Designing a minibinder for a mite SAM domain protein

A single phenylalanine is the only aromatic residue in the helical site we are considering, on a SAM domain-containing protein from Prostigmata. It lies at one end of a strip of leucines and isoleucine, bordered by charged side chains. The binder has 93 residues. Nothing here is measured: the structures are predictions, and every outcome comes from comparing predicted interfaces.

The target sequence: MINREGSTASQSEKKGPKHVVNWNNGDVMKWLKRHCEEYYGLYGHLFLEHEITGRSLVRISEVTLRRMGITDPQHRDEICRIIFKLKLKSDIPELLDLEKKSEH

The starting binder: DIDGLLELLKELIKLVEKTIRKVEEKEGEDDEEVLKIFKKYLEIISERVAELEKFMKKGRINEKEVREILRELKQLVEKVERLLEEAEEKSDD

The binder's second and third helices lie along the target's Phe84, Leu88, Ile92 and Leu95. Each mutant is compared with the baseline, the best design so far, and all mutations are in the binder.

What happens if we change aspartate 1 to serine, arginine 48 to asparagine and lysine 54 to glutamate? The mutant ranks lower and cannot be placed reliably on the target. Of the three original residues, only Arg48 makes steady contact, resting against the target's Phe84 and Lys87 and forming a salt bridge with Asp91. Losing it is a plausible cause, though the mutations are not separated.

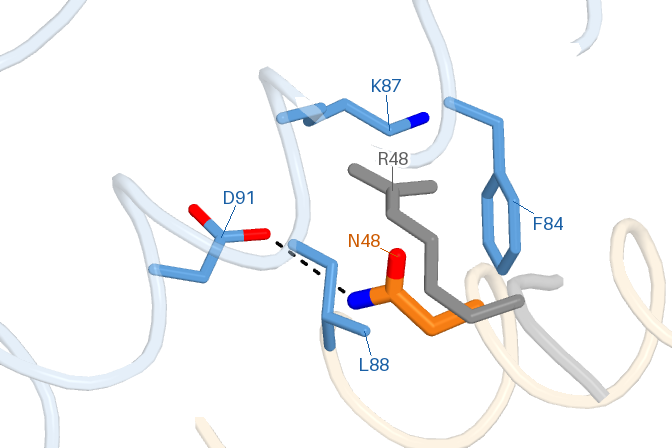
Arginine 48 to asparagine beside target Phe84, Lys87 and Asp91, with the old side chain gray, the new one orange and target residues blue. Only one of the repeated predictions is pictured each time, with dashes for its possible hydrogen bonds; the text counts only contacts that most of the models share.

How about glutamate 51 to threonine with lysine 79 to isoleucine? This is a poorer predicted binder, again with an uncertain placement. In the baseline, Glu51 on the second helix pairs with the target's Lys87, and Lys79 on the third pairs with its Glu99. Neither replacement can form a salt bridge, but we cannot tell which matters.

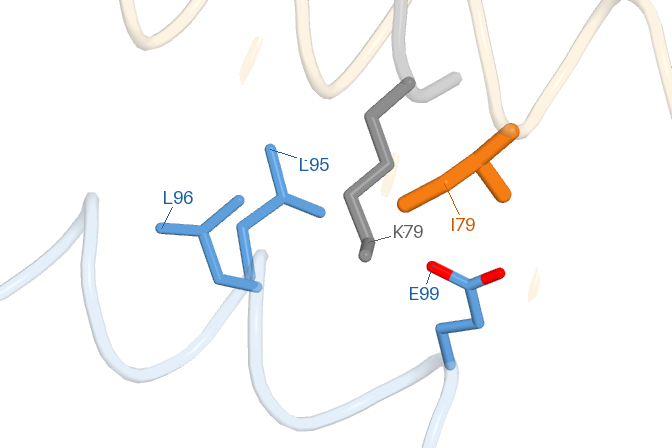
Lysine 79 to isoleucine, laid onto the earlier design's pose, near target Leu95, Leu96 and Glu99.

Suppose we combine tyrosine 41 to alanine, glutamate 72 to leucine and lysine 79 to isoleucine? The mutant ranks far higher and becomes the baseline. Leu72 settles against the target's Leu88, Lys89 and Ile92, where glutamate only grazed Ile92. Ile79 trades the salt bridge to Glu99 for contact with Ile92, Leu95 and Leu96. Ala41 largely gives up the tyrosine's hold on Leu95 and Leu98, while the binder's Ile37 reaches target Lys101 and Ser102, and its Lys40 pairs with Glu94. Better nonpolar coverage of the strip is a likely explanation, but the credit belongs to the set.

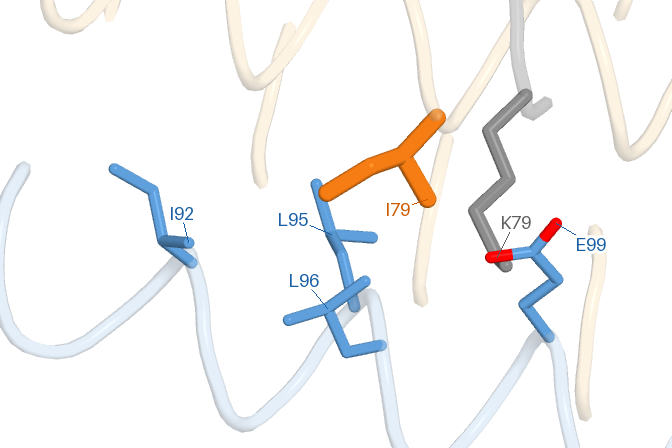
Lysine 79 to isoleucine among target Ile92, Leu95, Leu96 and Glu99.

What do isoleucine 37 to serine and arginine 48 to tyrosine do? Together they are predicted to destabilize the complex. Ser37 loses the isoleucine's contacts with target Leu98, Lys101 and Ser102. Tyr48 still touches Phe84 and Leu88, but offers Asp91 a neutral hydrogen bond in place of a salt bridge. Either loss could be responsible.

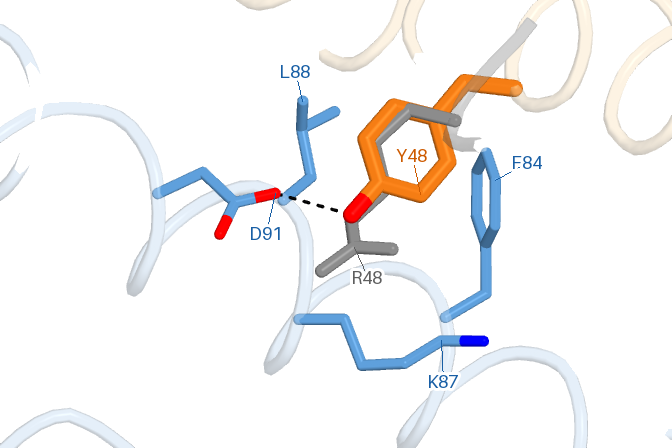
Arginine 48 to tyrosine beside target Phe84, Leu88 and Asp91.

And arginine 60 to threonine, alone? It is predicted to stabilize the complex, and we carry it forward. In the loop between the two contacting helices, Arg60 formed a salt bridge with target Asp77 and a backbone hydrogen bond to Arg81. Thr60 hydrogen bonds to both. A small, neutral polar residue may suit this spot because it serves both partners without bringing a positive charge near Arg81.

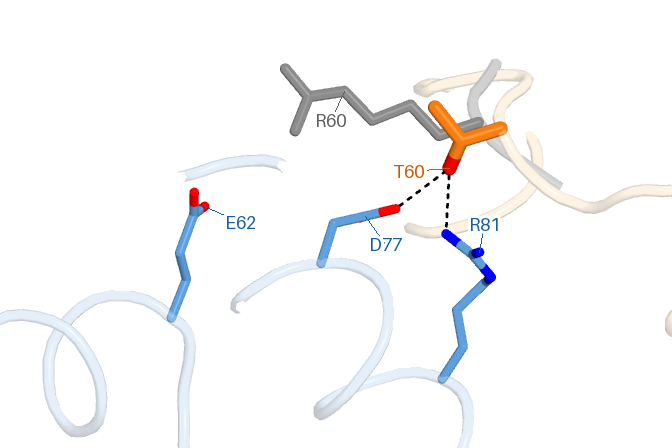
Arginine 60 to threonine near target Asp77 and Arg81.

Where do arginine 82 to phenylalanine and lysine 90 to glutamate take us? To a far poorer predicted binder. On the third helix, Arg82 paired with the target's Glu99, which the phenylalanine scarcely reaches. Lys90 hydrogen bonded to the backbone of Ser102, whereas glutamate finds no steady partner. Both mutations make the binder more negative opposite an acidic stretch, which probably contributes.

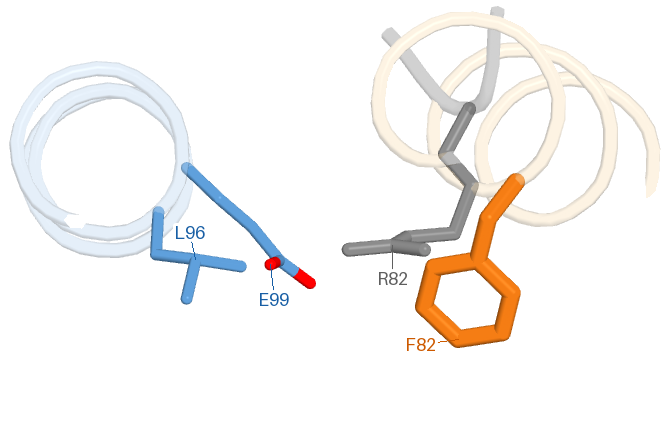
Arginine 82 to phenylalanine near target Leu96 and Glu99.

What does arginine 48 to glutamine do by itself? It ranks far lower. Glutamine still lies against target Phe84 and Leu88, but the salt bridge to Asp91 is gone. The binder's Glu47 takes over from Glu51 as the partner of Lys87, and also comes close to the like-charged Asp91. We can infer that arginine's charge is valuable here, even with the positive Lys87 next door.

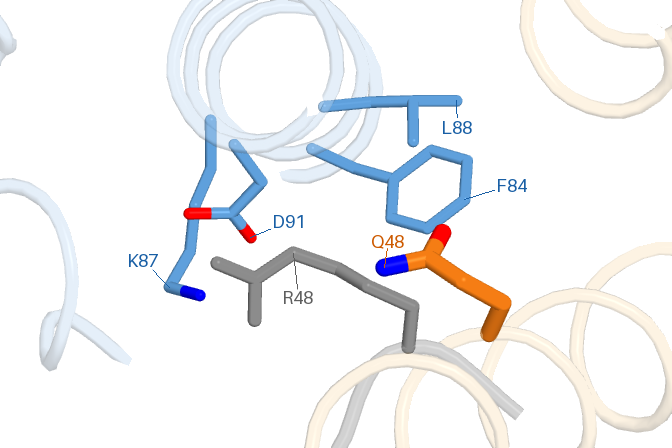
Arginine 48 to glutamine with target Phe84, Lys87, Leu88 and Asp91.

Now, what of lysine 40 to arginine with isoleucine 61 to methionine? This is a better predicted binder, and both mutations join the baseline. Arg40 does what lysine did, pairing with target Glu94 and leaning on Leu98. In the loop, the flexible Met61 lies against Arg81, which isoleucine hardly reached. That is the more visible change, but either mutation could supply the gain.

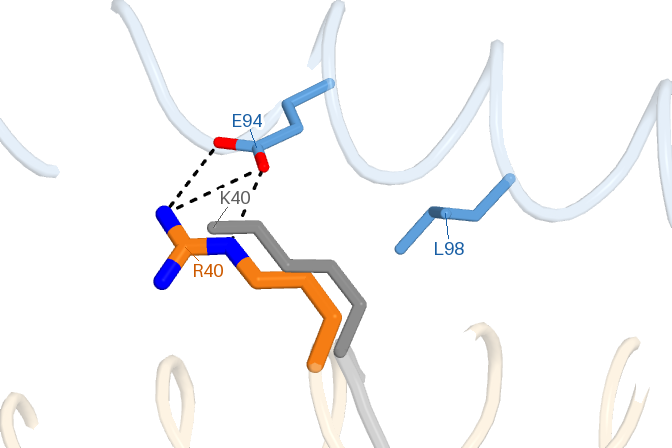
Lysine 40 to arginine beside target Glu94 and Leu98.

How does arginine 48 to glutamine fare on this baseline? The mutant ranks lower. This time glutamine hydrogen bonds to target Asp91 and keeps Leu88, but leaves Phe84. The binder's Leu76 and Ile79 also lose contact with Ile92. A neutral hydrogen bond seems an incomplete substitute for arginine's reach and charge.

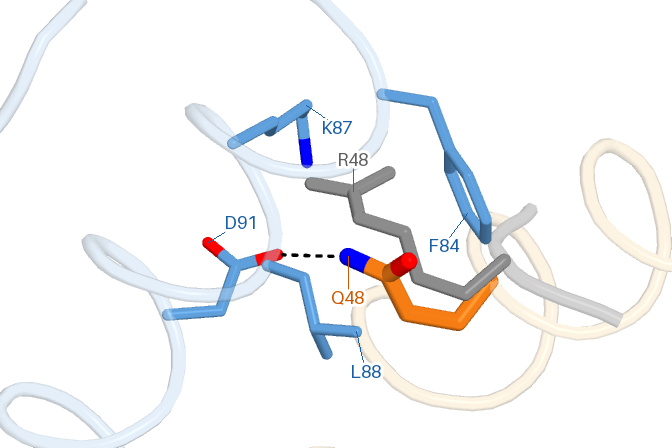
Arginine 48 to glutamine near target Phe84, Leu88 and Asp91.

What if we reverse a charge on the second helix, glutamate 33 to lysine? The ranking is essentially unchanged, so the baseline stays. Glutamate only brushed the target's Lys101, while lysine rests against it and hydrogen bonds to its backbone. Elsewhere, binder Glu68 loses its salt bridge with target Lys89. An added contact at the rim need not bring a net gain.

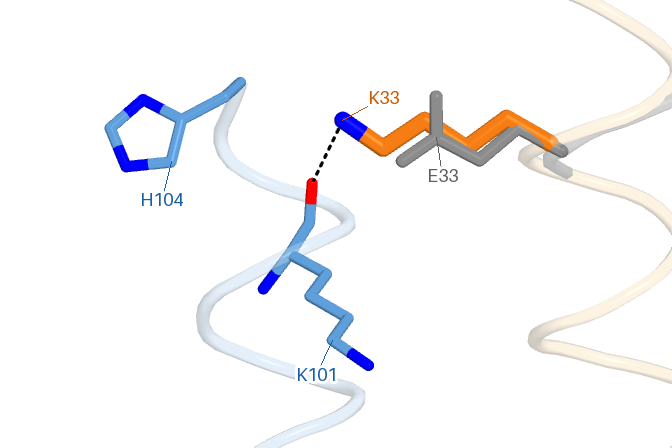
Glutamate 33 to lysine near target Lys101 and His104.

What comes of arginine 48 to glutamine, glutamate 51 to threonine and leucine 76 to serine together? The mutant ranks about level with the baseline and is not adopted. Gln48 hydrogen bonds to target Asp91. Thr51 keeps Phe84 but gives up Lys87, which pairs with binder Glu47. Ser76 only skims Ile92 and Leu95, where leucine sat firmly, and binder Val80 now meets Leu95. With so much given up, the contacts do not explain the even result.

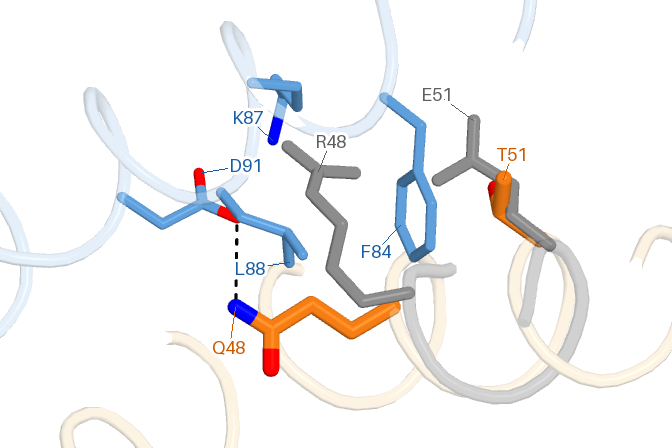
Arginine 48 to glutamine and glutamate 51 to threonine, facing target Phe84, Lys87, Leu88 and Asp91.

Does glutamate 29 to lysine make a difference? None to speak of is predicted, and the baseline stands. This position on the second helix has no steady target contact with either side chain, which fits its indifference to charge.

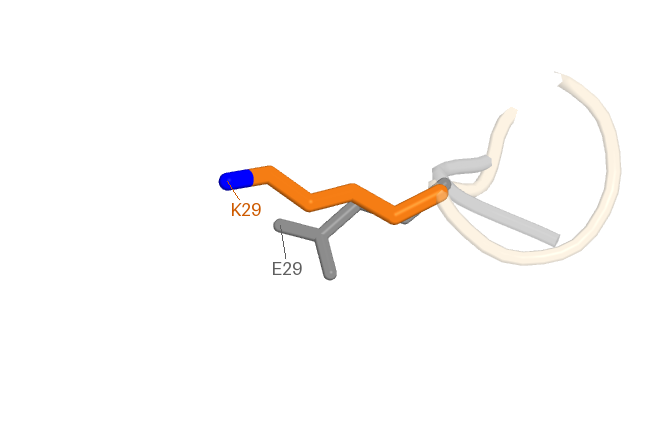
Glutamate 29 to lysine, with no target residue close enough to be drawn.

What about arginine 48 to glutamine and glutamate 51 to threonine as a pair? They are predicted to destabilize the complex. Their salt bridges to target Asp91 and Lys87 disappear as before, and binder Leu76 slips off Ile92. This mutant differs from the level-ranking triple only in keeping Leu76, so serine there appears to offset the cost, for reasons the contacts leave unclear.

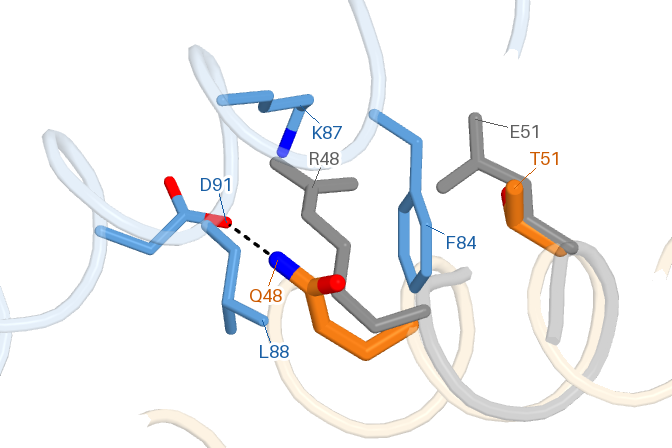
Arginine 48 to glutamine and glutamate 51 to threonine beside target Phe84, Lys87 and Asp91.

How do glutamate 27 to lysine, arginine 48 to glutamine and leucine 83 to isoleucine combine? They give a poorer predicted binder. Position 27, in a loop, has no steady contact either way. Ile83 keeps the leucine's contact with target Glu99 and adds Leu98. Gln48 again leaves Phe84 and only hydrogen bonds to Asp91. Since that mutation ranks lower alone, it is the likeliest cause.

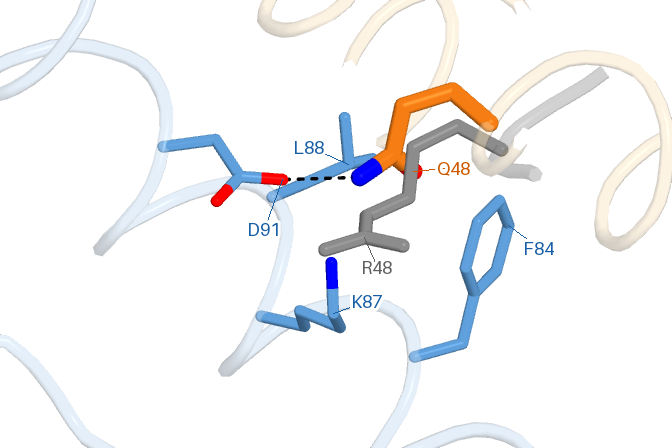
Arginine 48 to glutamine among target Phe84, Lys87, Leu88 and Asp91.

What happens with isoleucine 69 to threonine and isoleucine 79 to valine, both on the third helix? The mutant ranks far lower. Thr69 still meets target Phe84 and Leu88, but brings a hydroxyl to a nonpolar patch. Val79, one carbon smaller, loses Ile92 and makes only glancing contact with Leu95 and Leu96. The binder's Arg40 also loses its salt bridge to Glu94. Poorer coverage of the strip is a reasonable reading, though we cannot divide it between the two.

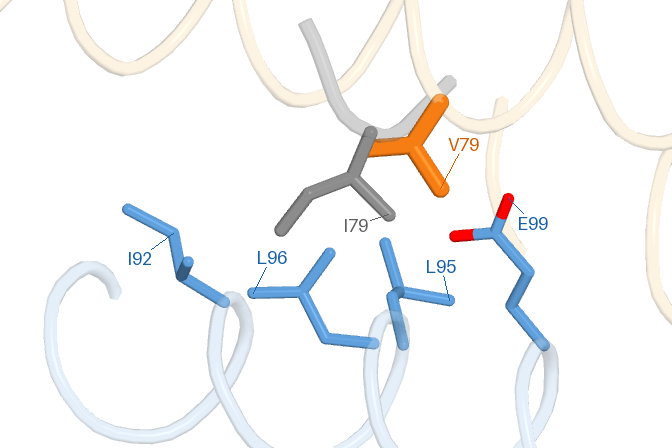
Isoleucine 79 to valine near target Ile92, Leu95 and Leu96.

And leucine 83 to isoleucine on its own? It ranks about the same, and we keep leucine. Isoleucine adds target Leu98 to the existing Glu99 contact, and binder Val80 reaches Leu95. This position apparently accepts either shape.

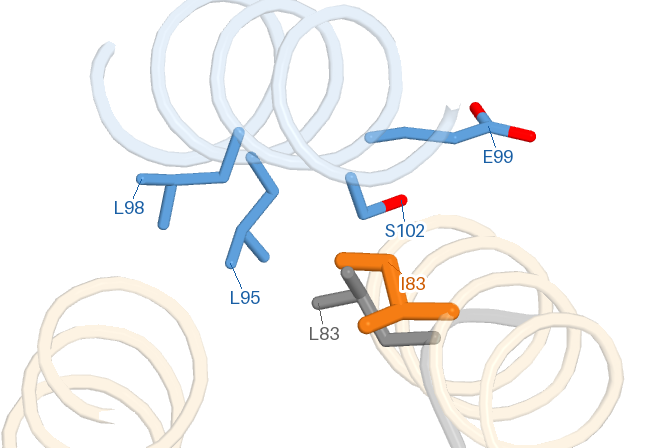
Leucine 83 to isoleucine beside target Leu95, Leu98 and Glu99.

What do we get from methionine 61 to glutamine, glutamate 86 to arginine and lysine 90 to tyrosine? The set is predicted to destabilize the complex greatly. Gln61 loses the methionine's contact with target Arg81, and nearby the binder's Phe55 leaves Cys80 and its Lys58 parts from Glu62. Arg86 removes the like-charge pairing with Glu99 and Glu103, but touches Ser102 without the former hydrogen bond. Tyr90 preserves lysine's bond to the Ser102 backbone. The loosened loop end may be responsible, though no mutation is isolated.

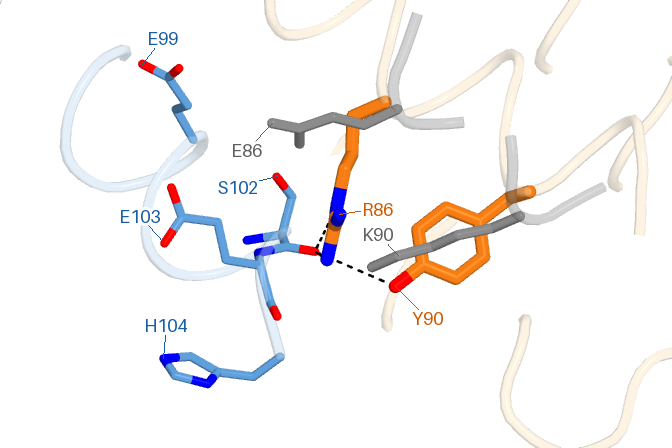
Glutamate 86 to arginine and lysine 90 to tyrosine near target Glu99, Ser102 and Glu103.

The best design overall therefore carries tyrosine 41 to alanine, glutamate 72 to leucine, lysine 79 to isoleucine, arginine 60 to threonine, lysine 40 to arginine and isoleucine 61 to methionine. It ranks far higher than the start, and its interface is predicted with confidence.

Its sequence: DIDGLLELLKELIKLVEKTIRKVEEKEGEDDEEVLKIFKRALEIISERVAELEKFMKKGTMNEKEVREILRLLKQLVEIVERLLEEAEEKSDD

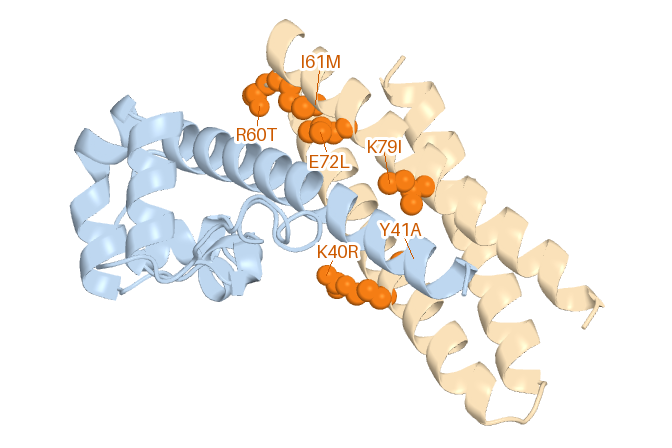
The whole final complex, with the target pale blue, the binder pale orange and side chains that differ from the start as orange spheres.

So what does this target want? The predictions favor nonpolar cover along its Phe84, Leu88, Ile92, Leu95 and Leu96, supplied by the binder's Phe55, Ile69, Leu72 and Ile79, with Ile37 reaching Leu98. Along the border they favor matched charges: above all binder Arg48 against target Asp91, and more tentatively Arg40 against Glu94 and Arg82 against Glu99. In the binder's loop they favor a small hydrogen-bonding residue at 60, facing target Asp77 and Arg81, and probably methionine at 61. Binder positions 29, 33 and 83 tolerate the substitutions tried, and 76 accepts serine in one combination. The predictions argue against neutralizing position 48 and, on the evidence of combined mutations, against smaller or more polar residues at 37, 69 and 79, or stripping the positive charges from 82 and 90.